# Minibinder design against an archaeal haloacid dehalogenase

The target is a haloacid dehalogenase from Nanoarchaeota, possibly a single domain of it.

Target sequence: MDEYIEKLKQKFNQLDEIRDTIIQTAIRANRLSKIIIYSLIRGDIDNAKRNIEDIKKKIEELKKLAREYPMFYNNAAISFQEYAEAMIMWYYITEKRIPTHEEIDIDEVSYVGGLMDFVGELSRKATEEMIKGNIDFALEAKKIIEDIYLKMLHMEFKNFELRKKVDYVGNTLNWLNEKLFYKTLFKDNKGS

Starting binder: FSEEEKEEFMELFRFFLAARRAYNRDRREDDDDDRDGRRGRDDDDDEEEDAEQAREFWEFLNQ

A model of the two together, with the target as the first chain:
Amino acid sequence: MDEYIEKLKQKFNQLDEIRDTIIQTAIRANRLSKIIIYSLIRGDIDNAKRNIEDIKKKIEELKKLAREYPMFYNNAAISFQEYAEAMIMWYYITEKRIPTHEEIDIDEVSYVGGLMDFVGELSRKATEEMIKGNIDFALEAKKIIEDIYLKMLHMEFKNFELRKKVDYVGNTLNWLNEKLFYKTLFKDNKGS
Amino acid sequence: FSEEEKEEFMELFRFFLAARRAYNRDRREDDDDDRDGRRGRDDDDDEEEDAEQAREFWEFLNQ
Repeated sequence: MDEYIEKLKQKFNQLDEIRDTIIQTAIRANRLSKIIIYSLIRGDIDNAKRNIEDIKKKIEELKKLAREYPMFYNNAAISFQEYAEAMIMWYYITEKRIPTHEEIDIDEVSYVGGLMDFVGELSRKATEEMIKGNIDFALEAKKIIEDIYLKMLHMEFKNFELRKKVDYVGNTLNWLNEKLFYKTLFKDNKGS
Repeated sequence: FSEEEKEEFMELFRFFLAARRAYNRDRREDDDDDRDGRRGRDDDDDEEEDAEQAREFWEFLNQ
């Protein structure tokens, strides 16, 4: 009995250390993701780029640990989603495209959550660009958000909170497009 | 800008304000005082910030 209890204690101590490692690595990854996103929103591409190699290393470490110890996946889940958001923003800002989950090497669930968060941050950047007079950025952002909305609508989420977000943006887009149909920004009478 | 163009730009701007609220994951960046010392920031603070940004953009359009 005593030898068996000591073996259990050793196992529990090992699990505690793994969980602590995951938590610490996730905290660092979350900070790096926030730095990258903030840098991209401010237009500081060099600072965003300097942090990409480091966050990729942290995310690979988290993926390895979460795969080996699935009971601790929830301790890393936010980090995967924030990483997906950061990398999606990186590709949009630097290449004007939305990467696939395979191109950024992240699971589909984390990718979709990150894509939804990306829409929010892109909308924040779009308002900042409009105040600076860059309306073209905002028009391109609207097109991307419309494309994302249509793709998310095809997903038919069971998650009520995700569904609510998609429906709200869709209703707002429909209202906006109706307002613009007869106006200057939506001119189709001569190929503009 | 014509008055019609300014109105269209304002509607586009308001769309982005609505979209960032709908998709923004509450930005719960360190809601460490989950002890209800503050109950978090009120939605009124976010609405006031949005109104201020909309006013700033309107002023830009009229310069």

All structures and effects on binding here are computed predictions, not measurements.

## 1. E5R, F57Y

Upon E5R and F57Y, the complex is predicted to form far less readily, with no reliable placement of the binder. Binder E5 only grazes target T184, whereas F57, on the second helix, rests against target M130, I131 and I135. A hydroxyl may suit that nonpolar patch poorly. The starting binder remains the template, the best design so far.

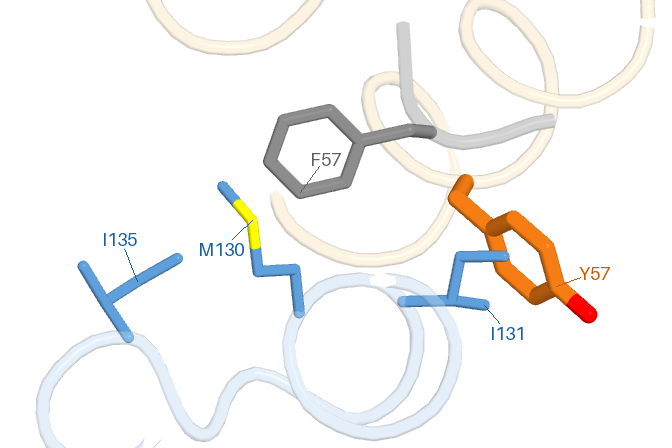
F57Y laid onto the template's pose by target M130, I131 and I135, with the old side chain gray, the new one orange and target residues blue. Each close-up shows one of several predicted models, with close polar atoms joined by dashes; the text counts only contacts that most of the models share.

## 2. A19L

If the binder undergoes A19L, its predicted complex forms more readily. On the first helix, A19 hardly reaches target G120 and S123, while leucine meets I145, Y168, V169 and T172, probably filling vacant hydrophobic space. This variant becomes the template.

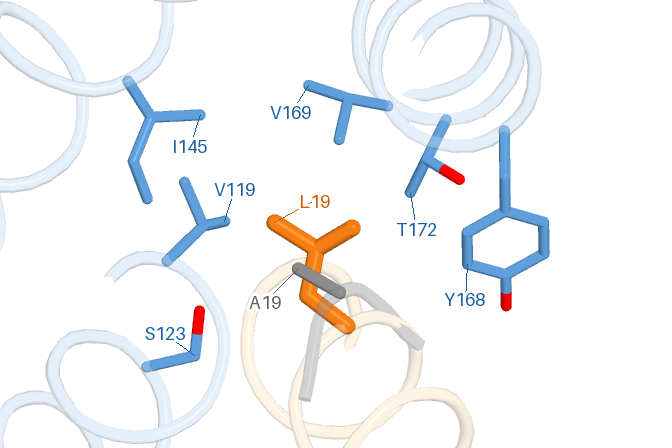
A19L among target S123, I145, Y168, V169 and T172.

## 3. F15V, A18I, R27N

Swapping in F15V, A18I and R27N leaves a far weaker predicted binder, with an uncertain pose. In the template, F15 lies against target I145, T172, L173 and L176, A18's backbone hydrogen-bonds to Y168, and R27 forms salt bridges with E85 and E121. Lost bulk, crowding or lost charge could each be responsible.

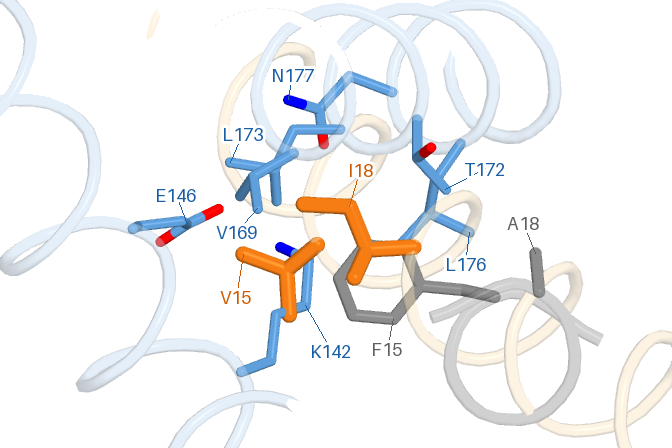
F15V and A18I laid onto the template's pose near target T172, L173 and L176.

## 4. E4N, L19Y, Y23R

Together, E4N, L19Y and Y23R are expected to weaken binding greatly, and no dependable pose emerges. Binder E4 is peripheral, but tyrosine may overfill L19's site, and arginine puts a charge where Y23 touches target M116, V119, K165 and V169. The template stands.

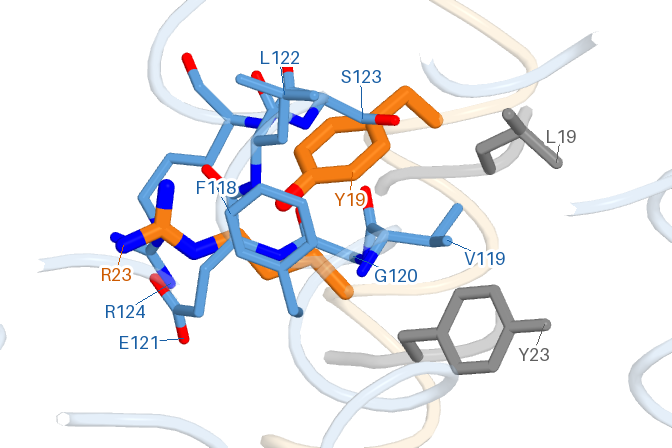
L19Y and Y23R laid onto the template's pose near target V119, G120 and S123.

## 5. F13A, R14Q, E56R

Upon F13A, R14Q and E56R, the modelled complex forms far less readily and has no clear arrangement. Binder R14 skims target W175 and E56 touches I131. Alanine removes the ring with which F13 covers target T127, M130 and I131, a plausible but unisolated cause. None is kept.

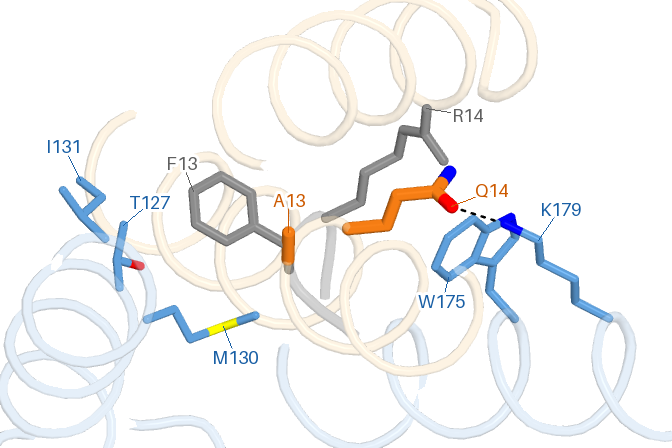
F13A and R14Q with target T127, M130, I131 and W175.

## 6. F9L, D26M

If the binder undergoes F9L and D26M, the complex is predicted to form more readily. Binder L9 retains the contact with target I135. D26 only brushes target K165, whereas methionine lies along K164 and K165, perhaps favoring their hydrocarbon stems. Binder E29 also gains a salt bridge with K164. Both substitutions enter the template.

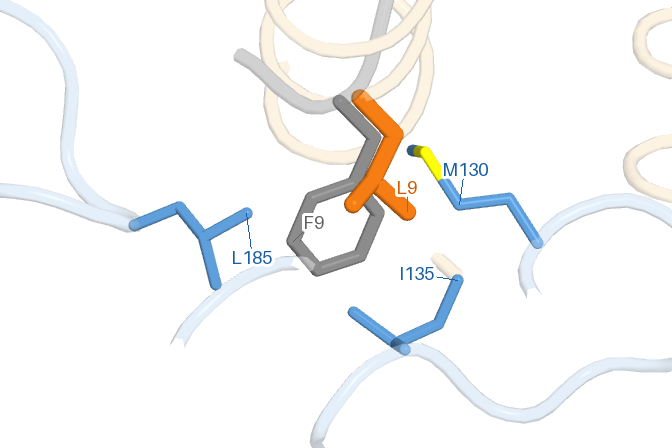
F9L near target M130, I135 and L185.

## 7. E4H, E8Y, F57I

Swapping in E4H, E8Y and F57I gives a weaker predicted binder. Position 4 stays marginal, and Y8 trades target K183 for L139 while keeping L180. Binder I57 holds target M130 but loses I131 and I135, suggesting that isoleucine cannot span the patch. The template is unchanged.

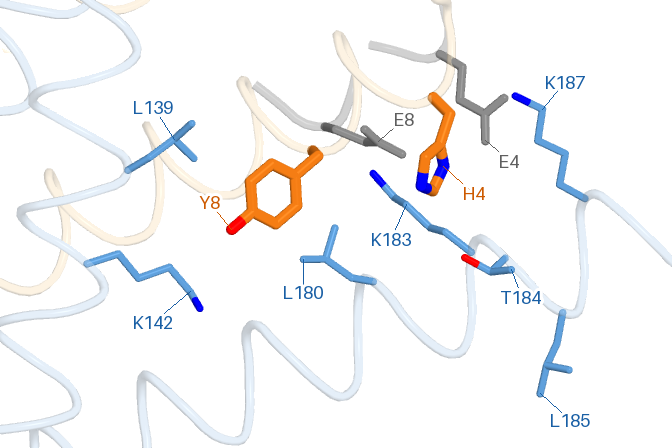
E8Y and E4H near target L139, L180, T184 and K187.

## 8. D31H

D31H is expected to leave binding about as is. In the binder's loop, aspartate has no lasting partner and histidine reaches target I78. That contact apparently adds little, and the substitution is not adopted here.

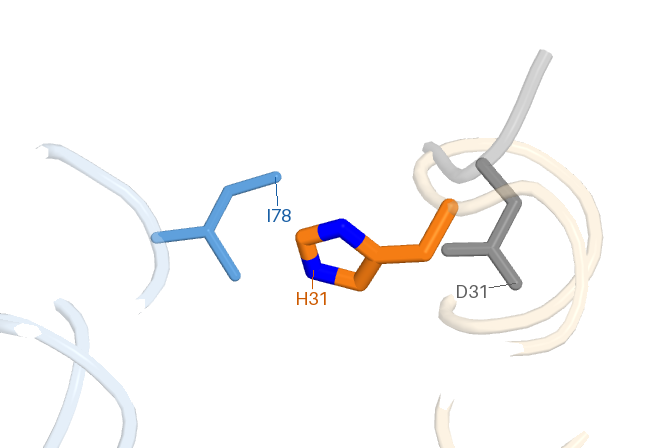
D31H beside target I78.

## 9. D31H, Q53D, F60Y

Upon D31H, Q53D and F60Y, the predicted complex forms more readily. Binder H31 has no steady contact this time, D53 meets target I131 more fully than glutamine does, and Y60 sits against target G133 as phenylalanine does. D31H alone is neutral, which points toward the second helix, though the contacts explain little. All three join the template.

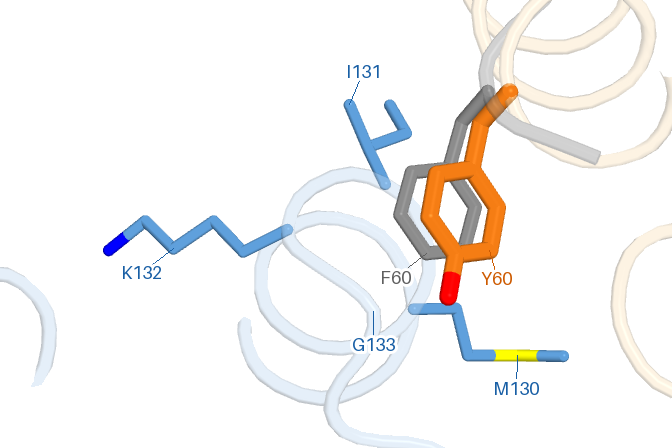
F60Y near target I131, K132 and G133.

## 10. Y23K, R35L, F57Q

If the binder undergoes Y23K, R35L and F57Q, its complex is expected to form far less readily, with the pose unresolved. Binder R35 has no steady target contact. Lysine replaces a ring lying against target M116, D117 and G120, and glutamine brings a polar amide to F57's hydrophobic patch. Either could be costly, and the template stays.

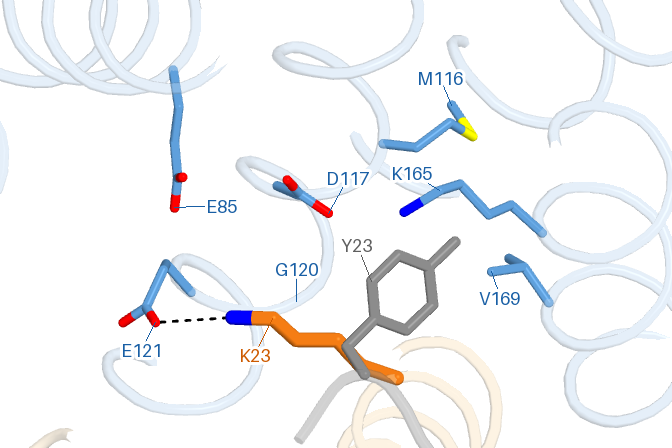
Y23K near target M116, D117, G120 and K165.

## 11. A22F, E29K, D53Q

Swapping in A22F, E29K and D53Q leaves a roughly equal predicted binder. Binder F22 adds target K165 to alanine's contact with Y168, K29 puts a like charge beside target K164, and Q53 still touches I131. A gain and a repulsion may cancel. None is carried forward.

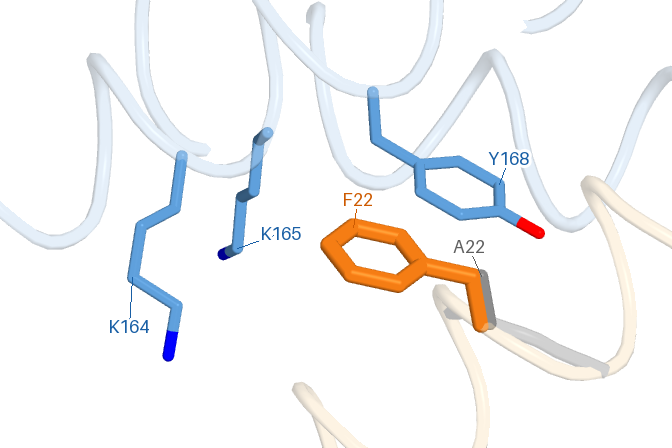
A22F beside target K164, K165 and Y168.

## 12. E8F, F13Y, F57W

The combination of E8F, F13Y and F57W is expected to weaken binding sharply, leaving the pose in doubt. Binder E8 borders target L180, while both phenylalanines press on M130 and I131. Their shared surface may not accept an added hydroxyl or a larger ring. The template is retained.

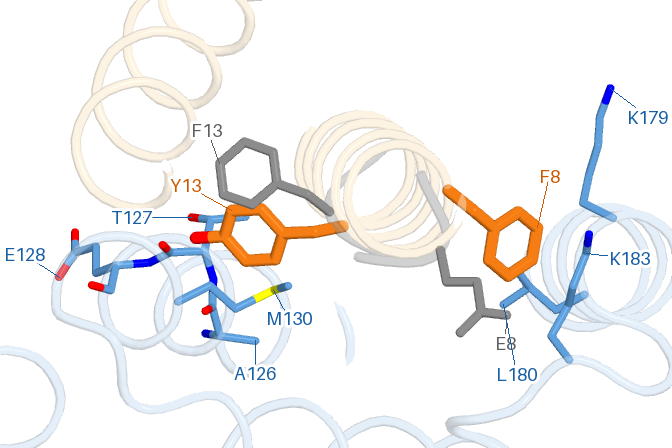
E8F and F13Y laid onto the template's pose near target T127, M130 and L180.

## 13. E4R, A22T, Y23G

Upon E4R, A22T and Y23G, the modelled complex forms more readily. Binder R4 has no stable partner. T22 keeps target Y168, adds V169 and hydrogen-bonds to T172, while G23 gives up tyrosine's contacts with M116 and D117 and only skims G120.

Removing the ring may let the helix settle differently: binder A18 gains target L176, L19 gains L173, and F15 trades I145 and T172 for K142. This variant becomes the template.

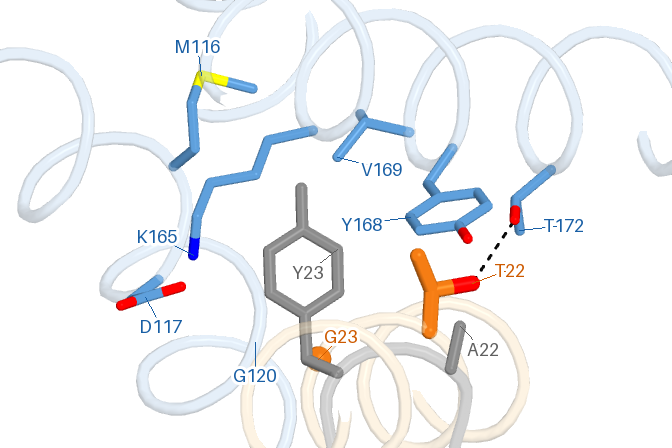
Y23G and A22T near target G120, Y168, V169 and T172.

## 14. R27K, D45E, E56L

If the binder undergoes R27K, D45E and E56L, the complex is predicted to form about as readily. Binder K27 preserves the salt bridges with target E85 and E121 and also touches D117, so either positive side chain seems adequate. Position 45 stays unengaged, and L56 meets target I131 as glutamate does. The template stands.

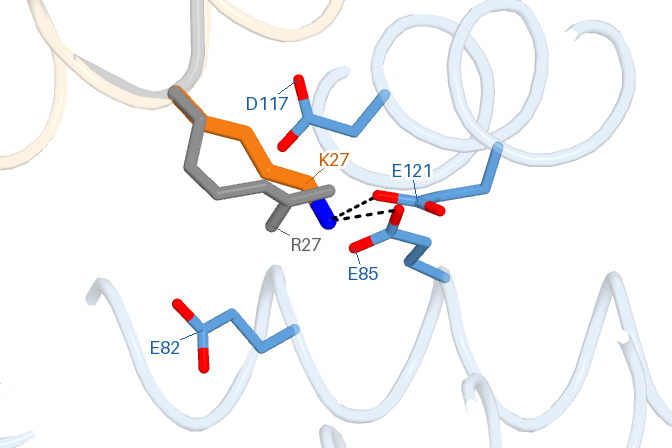
R27K among target E82, E85, D117 and E121.

## 15. F13T

Swapping in F13T makes a far weaker predicted binder. Phenylalanine covers target T127, M130 and I131, but threonine scarcely reaches M130. The pose shifts, and binder L12 loses target L139 and K142. This lone substitution suggests that the ring anchors the helix, and F13 stays.

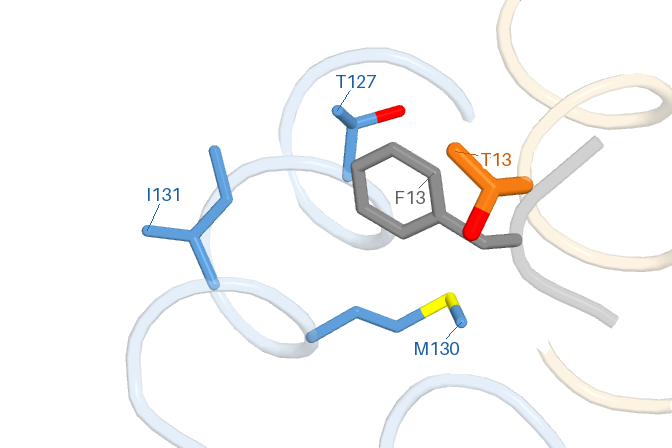
F13T against target T127, M130 and I131.

## 16. L12E, N24D, H31K

Together, L12E, N24D and H31K are expected to weaken binding severely, with no trustworthy pose. Glutamate would put a charge where binder L12 nestles among target M130, L139 and K142, a likely penalty. Binder N24's hydrogen bond to target R124 and H31's faint contacts with I78 and E82 may also change. None is adopted.

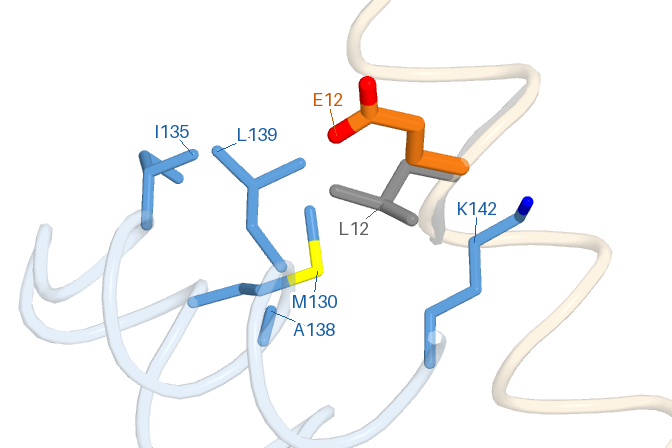
L12E laid onto the template's pose among target M130, L139 and K142.

## 17. R4E, T22V, R27K

Upon R4E, T22V and R27K, the predicted complex forms about as readily. Binder position 4 remains unengaged, and K27 again pairs with target E85 and E121. V22 touches target Y168, V169 and T172 without threonine's hydrogen bond, suggesting that shape matters more than that bond. The template is unchanged.

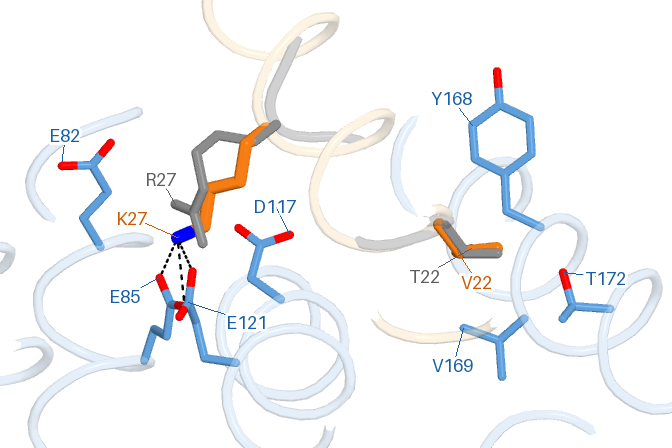
T22V and R27K near target E85, E121, Y168 and T172.

## What the target wants

The best design is variant 13, with a confidently modelled interface and far better predicted binding than the start. It carries E4R, F9L, A19L, A22T, Y23G, D26M, D31H, Q53D and F60Y.

Final binder: FSEREKEELMELFRFFLALRRTGNRMRREDHDDDRDGRRGRDDDDDEEEDAEDAREFWEYLNQ

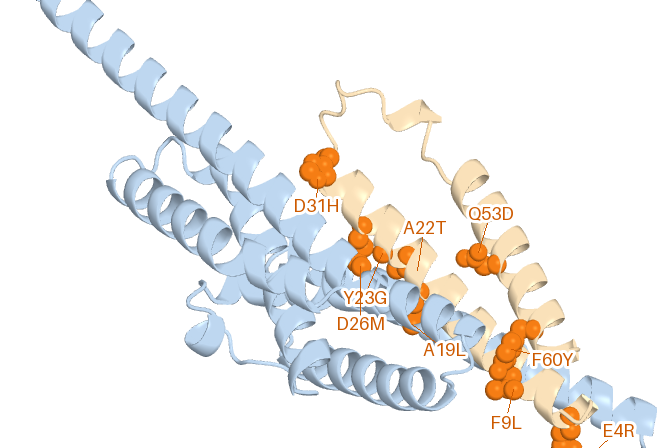
The final complex, with the target pale blue, the binder pale orange and side chains that differ from the start as orange spheres.

The predictions favor a hydrophobic face on the binder's first helix, made of L12, F13, F15, F16 and L19. Single substitutions give the clearest support to F13, over target M130 and I131, and to L19, against I145, T172 and L173. F16 contacts the target broadly but is never varied. On the second helix, phenylalanine appears preferred at 57, although it is never changed alone.

Further along the first helix, the predictions accept threonine or valine at 22, glycine at 23 and methionine at 26, with arginine or lysine at 27 facing target E85 and E121. Binder positions 4 and 45 seem to matter little.

They disfavor a small side chain at 13. Less certainly, since these changes come in groups, they also disfavor a charge at 12, valine at 15, tyrosine at 19, a positive charge at 23, and polar, smaller or bulkier replacements at 57.